The binder covers a largely helical surface of a PIN domain protein from Bosea. Tryptophan, valine and isoleucine side chains lie there beside glycine-containing loops with accessible backbone, and arginines and glutamates add charge.

Target sequence: MKLLLDSHVLLWWSGLHSGRLPEAIVRAIGEAEQLFVSVATIWELEIKRNTGKIAFPAEAWTRVESIGLSWLPIERDDAVAAGRLPLLHRDPFDRMLIAQAMQRGLTLATADRTLADYGVAILAV

The starting design is a 67-residue minibinder: PSEEQPREIDQKLEDMYEEGRANPKKAGDLYAKLHEEMKEVFKDDLDAFLVFLEKLWNVMKELKKLQ

This is the structural model for those sequences.
């Protein structure tokens, strides 16, 4: 299974945030054929760091990358698809992840089950 | 314990590998259990946790080759 991690899953998995993930998500990450993170997630988390909502070292992304994580760039078609999603969720970062997952047939690893309302494949707890 | 932590971590990874090799259906559960344990151990040392994650990912890659 190829997984696209949302921001909360990435933070919990990487140890950047002290919370816990459901064991089902953690197990799926270990068993995944490939792990992806969108550059939109990096953008979101750097905003949160700059506004003081979260702390992590400047080199965190380089270190996480070295363990085989793949970054997804934002392509024009991703932006079009994200912008055209029904207005079920307002968060532009979530909408980008949904669009990128649908465009590439990825399963979105998220604790937010409401994202399934878009018909995107999600890894539910 | 603190001066021996790298050896203890490597031993846990070797134990996980051997158990996962003997029981491949449990590899995901072993991953989840060790990941949660070590996240708590390294809660104040992100660099050490990320080194552990890299090693853990490599163990899972090796176990997948056996399946």
């Amino acid at each position: 299974m190829k997984l696209l991690l949302d921001s909360h899953v990435l933070l919990w998995w990487s140890g950047l945030h002290s919370g816990r993930l459901p064991e089902a998500i953690v197990r799926a990450i270990g068993e995944a054929e490939q792990l992806f993170v969108s550059v939109a997630t990096i953008w979101e988390l750097e905003i949160k760091r700059n506004t003081g909502k979260i702390a992590f070292p400047a080199e965190a992304w380089t270190r996480v990358e070295s363990i085989g994580l793949s970054w997804l760039p934002i392509e024009r078609d991703d932006a079009v698809a994200a912008g055209r999603l029904p207005l079920l969720h307002r968060d532009p970062f979530d909408r980008m992840l949904i669009a990128q997952a649908m465009q590439r047939g990825l399963t979105l690893a998220t604790a937010d089950r409401t994202l399934a309302d878009y018909g995107v494949a999600i890894l539910a707890v | 314990p603190s001066e021996e932590q790298p050896r203890e971590i490597d031993q846990k990874l070797e134990d996980m590998y051997e158990e996962g090799r003997a029981n491949p259906k449990k590899a995901g559960d072993l991953y989840a259990k060790l990941h949660e344990e070590m996240k708590e151990v390294f809660k104040d040392d992100l660099d050490a946790f990320l080194v552990f994650l890299e090693k853990l990912w490599n163990v899972m890659k090796e176990l997948k080759k056996l399946q």

All structures and outcomes here are computed predictions, not laboratory measurements.

The binder's second helix lies along target Trp12, Trp13, Val26 and Arg27, while its third crosses target Ser14, Gly15, Arg63 and Ile67. Each variant is made from, and compared with, the best design so far, called the reference.

## Variant 1: Gly28His and Met60His

For Gly28His with Met60His, the call is that predicted binding is down. In the reference, binder Gly28 just grazes target Arg27 and Glu31, and binder Met60 rests on target Gly30. The variant has no reliable modelled placement, so contacts cannot explain the loss. Neither swap is kept.

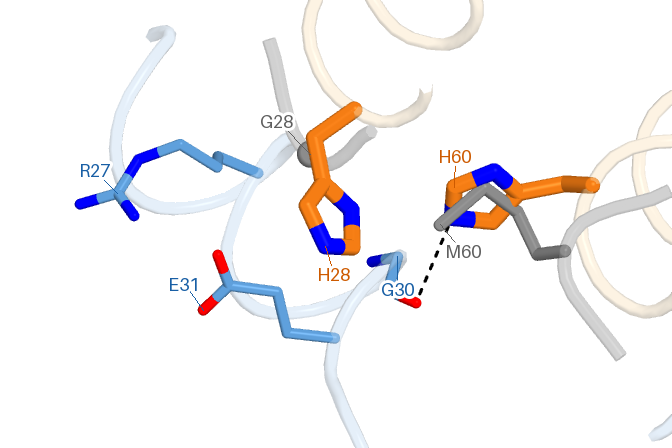
Gly28His and Met60His near target Arg27, Gly30 and Glu31, with old side chains gray, new ones orange and target residues blue. Only one of the repeated predictions is pictured each time, with dashes for its possible hydrogen bonds; a bond that most other predictions lack is treated as absent in the text.

## Variant 2: Tyr31Thr and Lys64Ile

Tyr31Thr and Lys64Ile are predicted to render the binder far less sticky. Binder Tyr31 hydrogen-bonds to target Trp13 and covers target Val26 and Gly30, while binder Lys64 bonds to the target backbone at Gly30 and Ala32. The variant's placement is uncertain, but threonine probably lacks the reach, and isoleucine's side chain cannot hydrogen-bond. The reference stands.

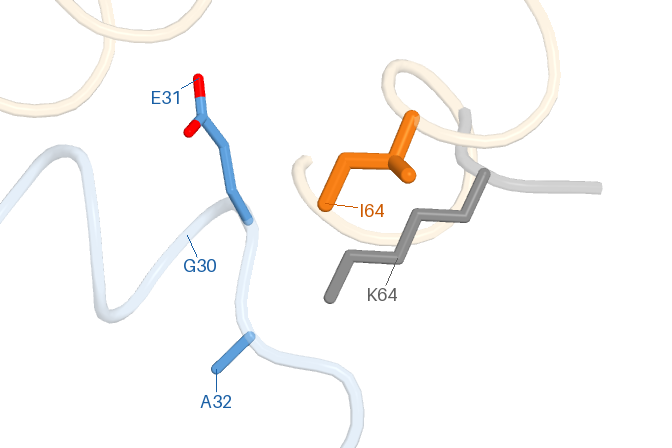
Lys64Ile beside target Gly30, Glu31 and Ala32.

## Variant 3: Lys39Glu and Leu50Phe

With Lys39Glu and Leu50Phe in place, modelled binding falls. Binder Lys39 donates hydrogen bonds to the target backbone at Trp12, His17 and Gly19, whereas glutamate bonds only to Trp12. Binder Phe50 spreads beyond target Arg63 onto Ser14, Val64 and Ile67, and binder Glu54 loses its touch on that isoleucine. Lost backbone bonds or crowding could be responsible, and both swaps are dropped.

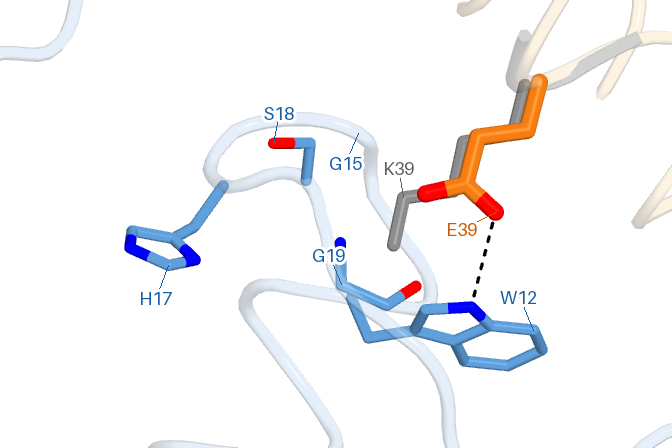
Lys39Glu among target Trp12, His17 and Gly19.

## Variant 4: Leu53Ile

The Leu53Ile variant's engagement with the target is expected to remain about steady. On the binder's third helix, isoleucine keeps leucine's contacts with target Trp13 and Ile67 but not Ser14, while binder Lys39 picks up target Gly15. Equal hydrophobic bulk appears to suffice. The reference retains leucine.

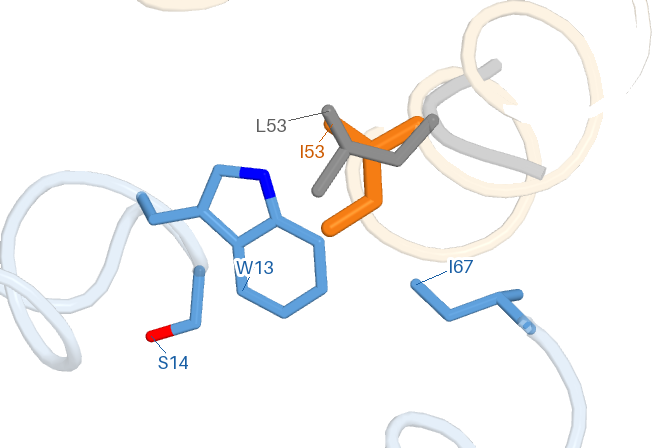
Leu53Ile with target Trp13, Ser14 and Ile67.

## Variant 5: Lys39Arg and Phe49Ile

Bearing Lys39Arg and Phe49Ile, the binder has roughly unchanged predicted affinity. Arginine still bonds to the target backbone at Trp12 and Gly19, losing His17 but touching Gly15. Isoleucine keeps the phenyl ring's contact with target Gly15 and gives up Ser14. Each swap may be tolerated, or their effects may cancel. Neither is carried forward.

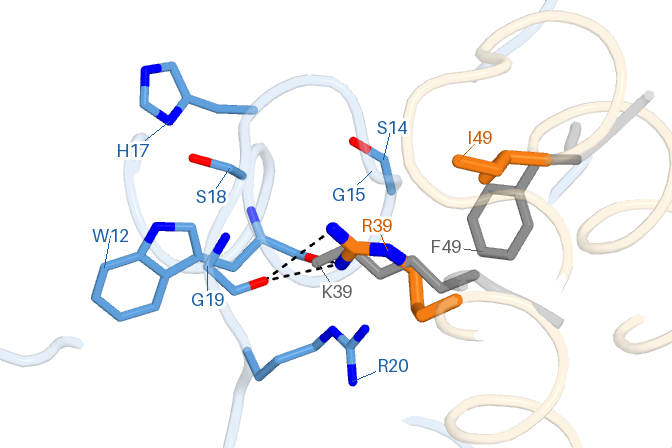
Lys39Arg and Phe49Ile near target Trp12, Ser14, Gly15, His17 and Gly19.

## Variant 6: Tyr31Ser and Ala32Thr

The computed effect of Tyr31Ser with Ala32Thr is detrimental. Serine removes the ring that reaches target Trp13, Val26 and Gly30, and threonine adds a branch where binder Ala32 meets target Val26 and Arg27. Either could spoil the second helix's fit, though no dependable structure shows how. The pair is set aside.

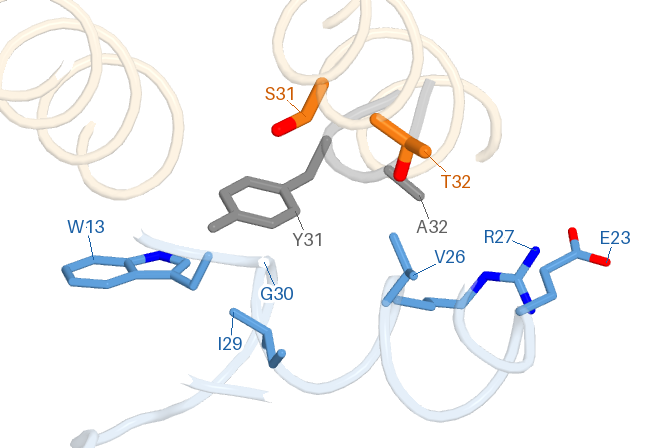
Tyr31Ser and Ala32Thr with target Trp13, Val26, Arg27 and Gly30.

## Variant 7: His35Tyr

For His35Tyr, predicted binding is sharply up. On the binder's second helix, histidine lies against target Trp13 and Val26 and bonds to the backbone of that tryptophan. Tyrosine preserves all this and also bonds to the backbone of target Trp12, although binder Lys39 lets go of target His17. The longer side chain probably brings its hydroxyl closer to the backbone while the ring stays packed. This becomes the reference.

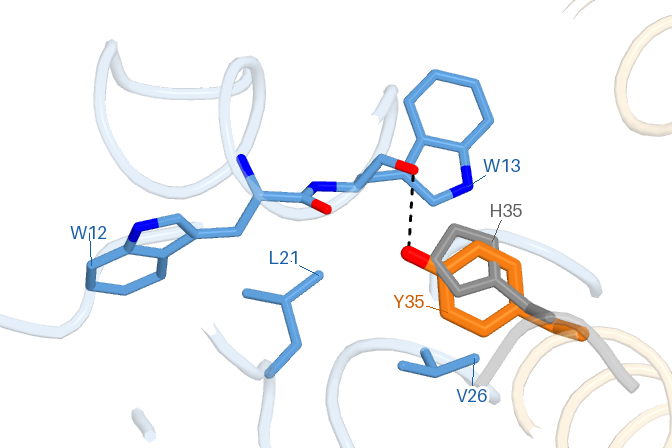
His35Tyr beside target Trp12, Trp13, Leu21 and Val26.

## Variant 8: Lys39Gln and Trp57Lys

Lys39Gln and Trp57Lys make the modelled binder stickier. Glutamine keeps the backbone bond to target Gly19 but loses that to Trp12. On the third helix, binder Trp57 lies across target Leu35, Ile67 and Gly68; lysine stays against Ile67 and bonds to the backbone of target Ser66. A flexible chain with a polar tip may suit this helix end, though the credit cannot be divided. Both swaps are kept, despite binder Glu36 nearing the like-charged target Glu23.

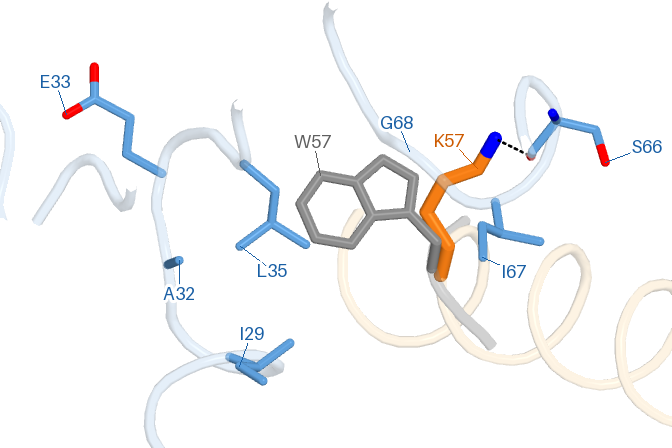
Trp57Lys near target Leu35, Ser66, Ile67 and Gly68.

## Variant 9: Phe49Met and Leu53Phe

With Phe49Met and Leu53Phe, predicted binding falls steeply. Methionine touches target Gly15 but no longer Ser14, and binder Leu46 slips off that glycine. Binder Phe53 meets target Ser14 and Ile67 just as leucine does. Some contacts are even gained elsewhere, so the size of the loss is poorly explained; redistributed bulk may seat the third helix badly. The reference is unchanged.

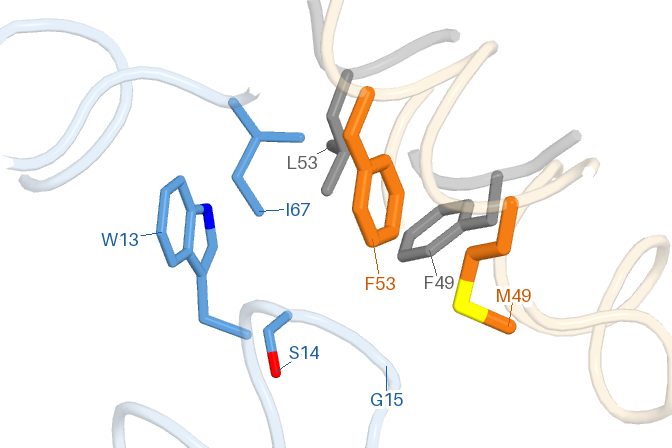
Leu53Phe and Phe49Met with target Trp13, Ser14, Gly15 and Ile67.

## Variant 10: Asp29Val and Ala32Lys

Engagement is expected to fade with Asp29Val and Ala32Lys. Binder Asp29 forms a salt bridge with target Arg27, which valine merely brushes. Binder Lys32 lies against target Glu23 and Val26, giving up alanine's contact with the same arginine. Loosening that hold plausibly outweighs removing the aspartate's repulsion from target Glu23. Neither swap is retained.

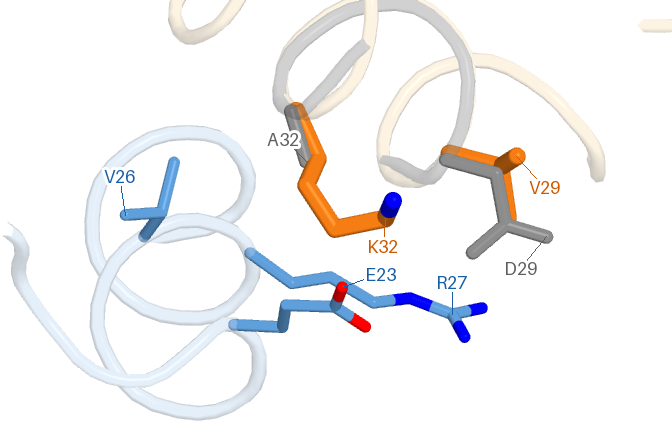
Ala32Lys and Asp29Val beside target Glu23, Val26 and Arg27.

## Variant 11: Gly28Leu and Tyr31Ser

Bearing Gly28Leu and Tyr31Ser, the binder is predicted to bind far less strongly. Leucine adds bulk near target Arg27 and Glu31, and serine again removes the tyrosine that bonds to target Trp13. No trustworthy placement emerges, and both are dropped. Every variant lacking binder Tyr31 fares worse, which suggests that it matters, although it is never changed alone.

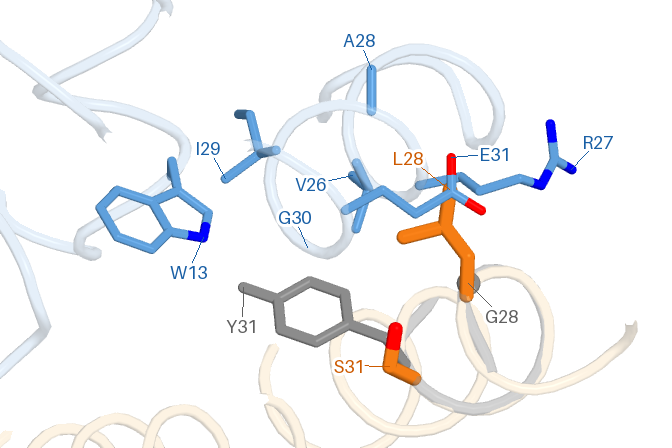
Tyr31Ser and Gly28Leu, laid onto the reference's pose, near target Trp13, Val26, Arg27, Gly30 and Glu31.

## Variant 12: Tyr35Val and Lys64Asp

The modelled effect of Tyr35Val with Lys64Asp is strongly detrimental. Both original residues bond to target backbone, the tyrosine at Trp12 and Trp13, the lysine at Gly30 and Ala32. Neither new side chain can donate such bonds, and aspartate may repel target Glu31, though the variant cannot be placed with confidence. The reference stands.

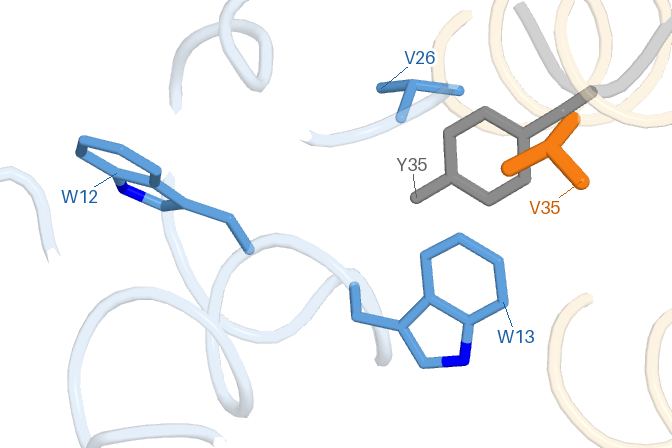
Tyr35Val with target Trp12, Trp13 and Val26.

## Variant 13: Pro6Leu and Asp47Glu

The call for Pro6Leu with Asp47Glu is that computed binding is up. Position 6, in the binder's first helix, has no lasting target contact before or after, and glutamate preserves aspartate's salt bridge to target Arg63. Binder Met60 gains target Glu31, while binder Leu46 leaves the arginine. These shifts explain little; leucine may steady its helix, or the longer acid may pair more comfortably. Both swaps enter the reference.

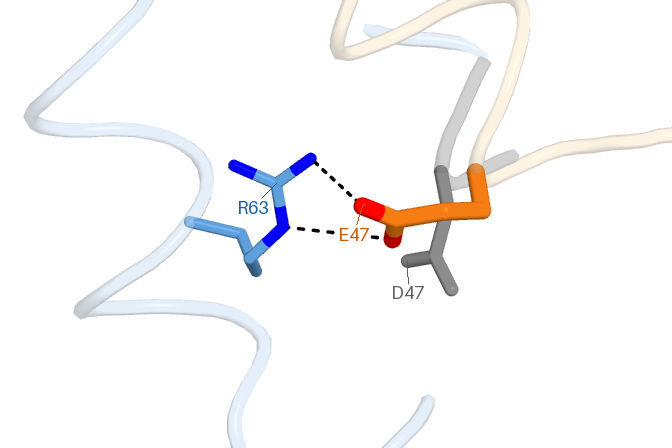
Asp47Glu beside target Arg63.

## Variant 14: Leu53Ala

Leu53Ala is predicted to leave the binder much less sticky. Alanine still touches target Ile67 but not Ser14. Hydrogen bonds also rearrange: binder Tyr35 loses the backbone of target Trp12 and gains a bond to Trp13, and binder Gln39 moves from target Gly19 to Trp12. Since isoleucine gives up the same serine without evident cost, missing hydrophobic volume is the likelier cause. Leucine stays.

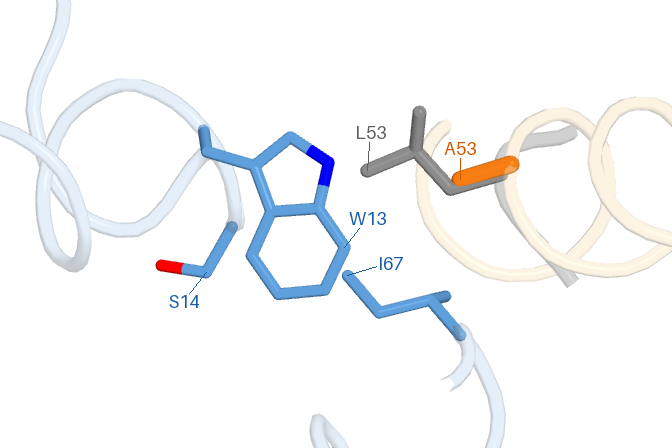
Leu53Ala with target Trp13, Ser14 and Ile67.

## Variant 15: Val51Asp

With Val51Asp in place, modelled binding stays about level. Valine, on the binder's third helix, hardly reaches target Arg63, whereas aspartate forms a salt bridge with it. That arginine already pairs with binder Glu47, so another acid may barely repay the cost of shedding water. The swap is not kept.

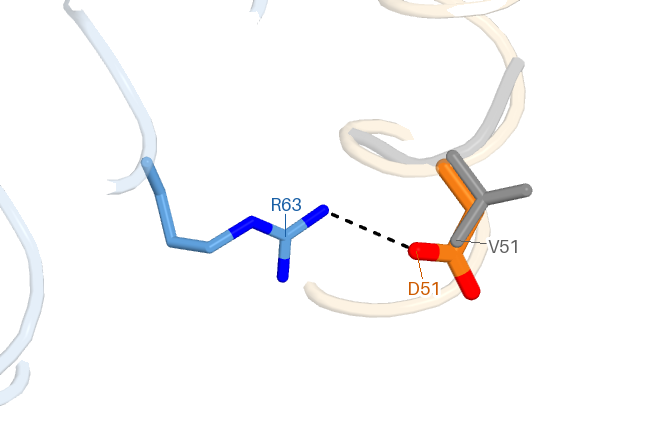
Val51Asp near target Arg63.

## Variant 16: Phe49Val

The Phe49Val variant's predicted engagement fades markedly. The phenyl ring lies on target Ser14 and Gly15, which valine only skims, and binder Gln39 loses its backbone bond to target Gly19. Valine is probably too short to cover this loop; isoleucine, tolerated earlier alongside Lys39Arg, still reaches target Gly15. Phenylalanine remains.

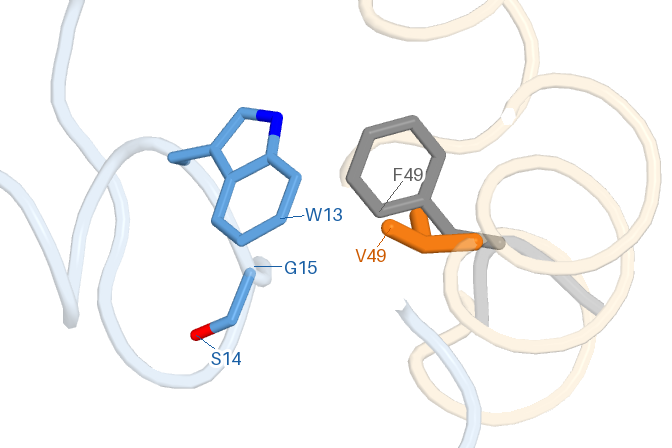
Phe49Val beside target Trp13, Ser14 and Gly15.

## Variant 17: Tyr35Ile and Leu50Gln

Bearing Tyr35Ile and Leu50Gln, the binder is expected to bind far more weakly. Isoleucine cannot supply tyrosine's bonds to the backbone of target Trp12 and Trp13, and glutamine puts a polar group where leucine meets target Arg63 and Ile67. Without a reliable placement, either remains only a plausible cause. Neither swap is adopted.

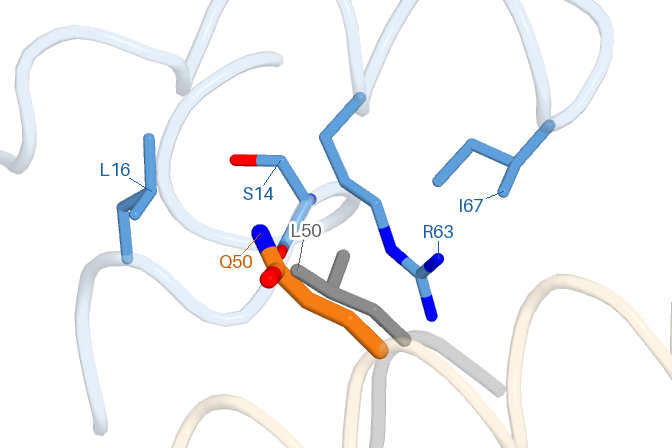
Leu50Gln among target Ser14, Leu16, Arg63 and Ile67.

## What the predictions favor

The best design is variant 13, which carries Pro6Leu, His35Tyr, Lys39Gln, Asp47Glu and Trp57Lys. Its predicted binding is far better than that of the start, and its interface is modelled with confidence.

Final sequence: PSEEQLREIDQKLEDMYEEGRANPKKAGDLYAKLYEEMQEVFKDDLEAFLVFLEKLKNVMKELKKLQ

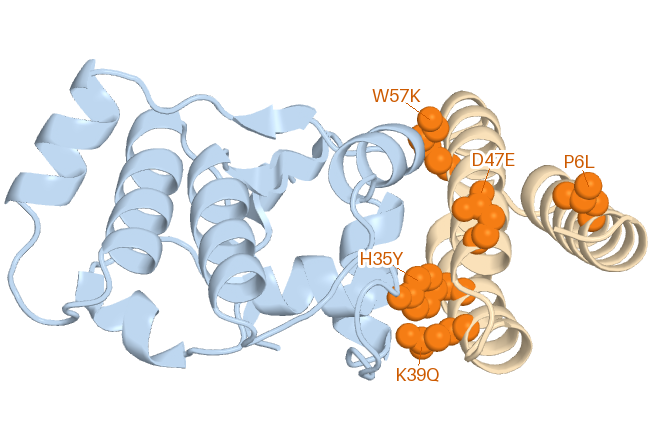
The whole final complex, with the target pale blue, the binder pale orange and side chains that differ from the start as orange spheres.

The predictions favor a binder that hydrogen-bonds to the target's backbone while covering the nonpolar side chains beside it. The clearest case is binder Tyr35, against target Trp12, Trp13 and Val26, with binder Tyr31 apparently supporting it. Binder Gln39, Lys57 and Lys64 offer further donors to the target backbone, though the evidence for each comes from paired swaps.

On the binder's third helix, the preference is for fitted hydrophobic bulk: phenylalanine, or perhaps isoleucine, at position 49 over target Gly15, and leucine at 50 and leucine or isoleucine at 53 against target Ile67. Acids at binder positions 29 and 47 pair with target Arg27 and Arg63, and the small binder Ala32 fits against target Val26 and Arg27.

The predictions argue against shrinking binder position 49 to valine or 53 to alanine and, less directly, against replacing either interface tyrosine, enlarging binder Gly28 or Ala32, or introducing phenylalanine at 50 or 53. An extra acid beside the already paired target Arg63 brings no predicted gain.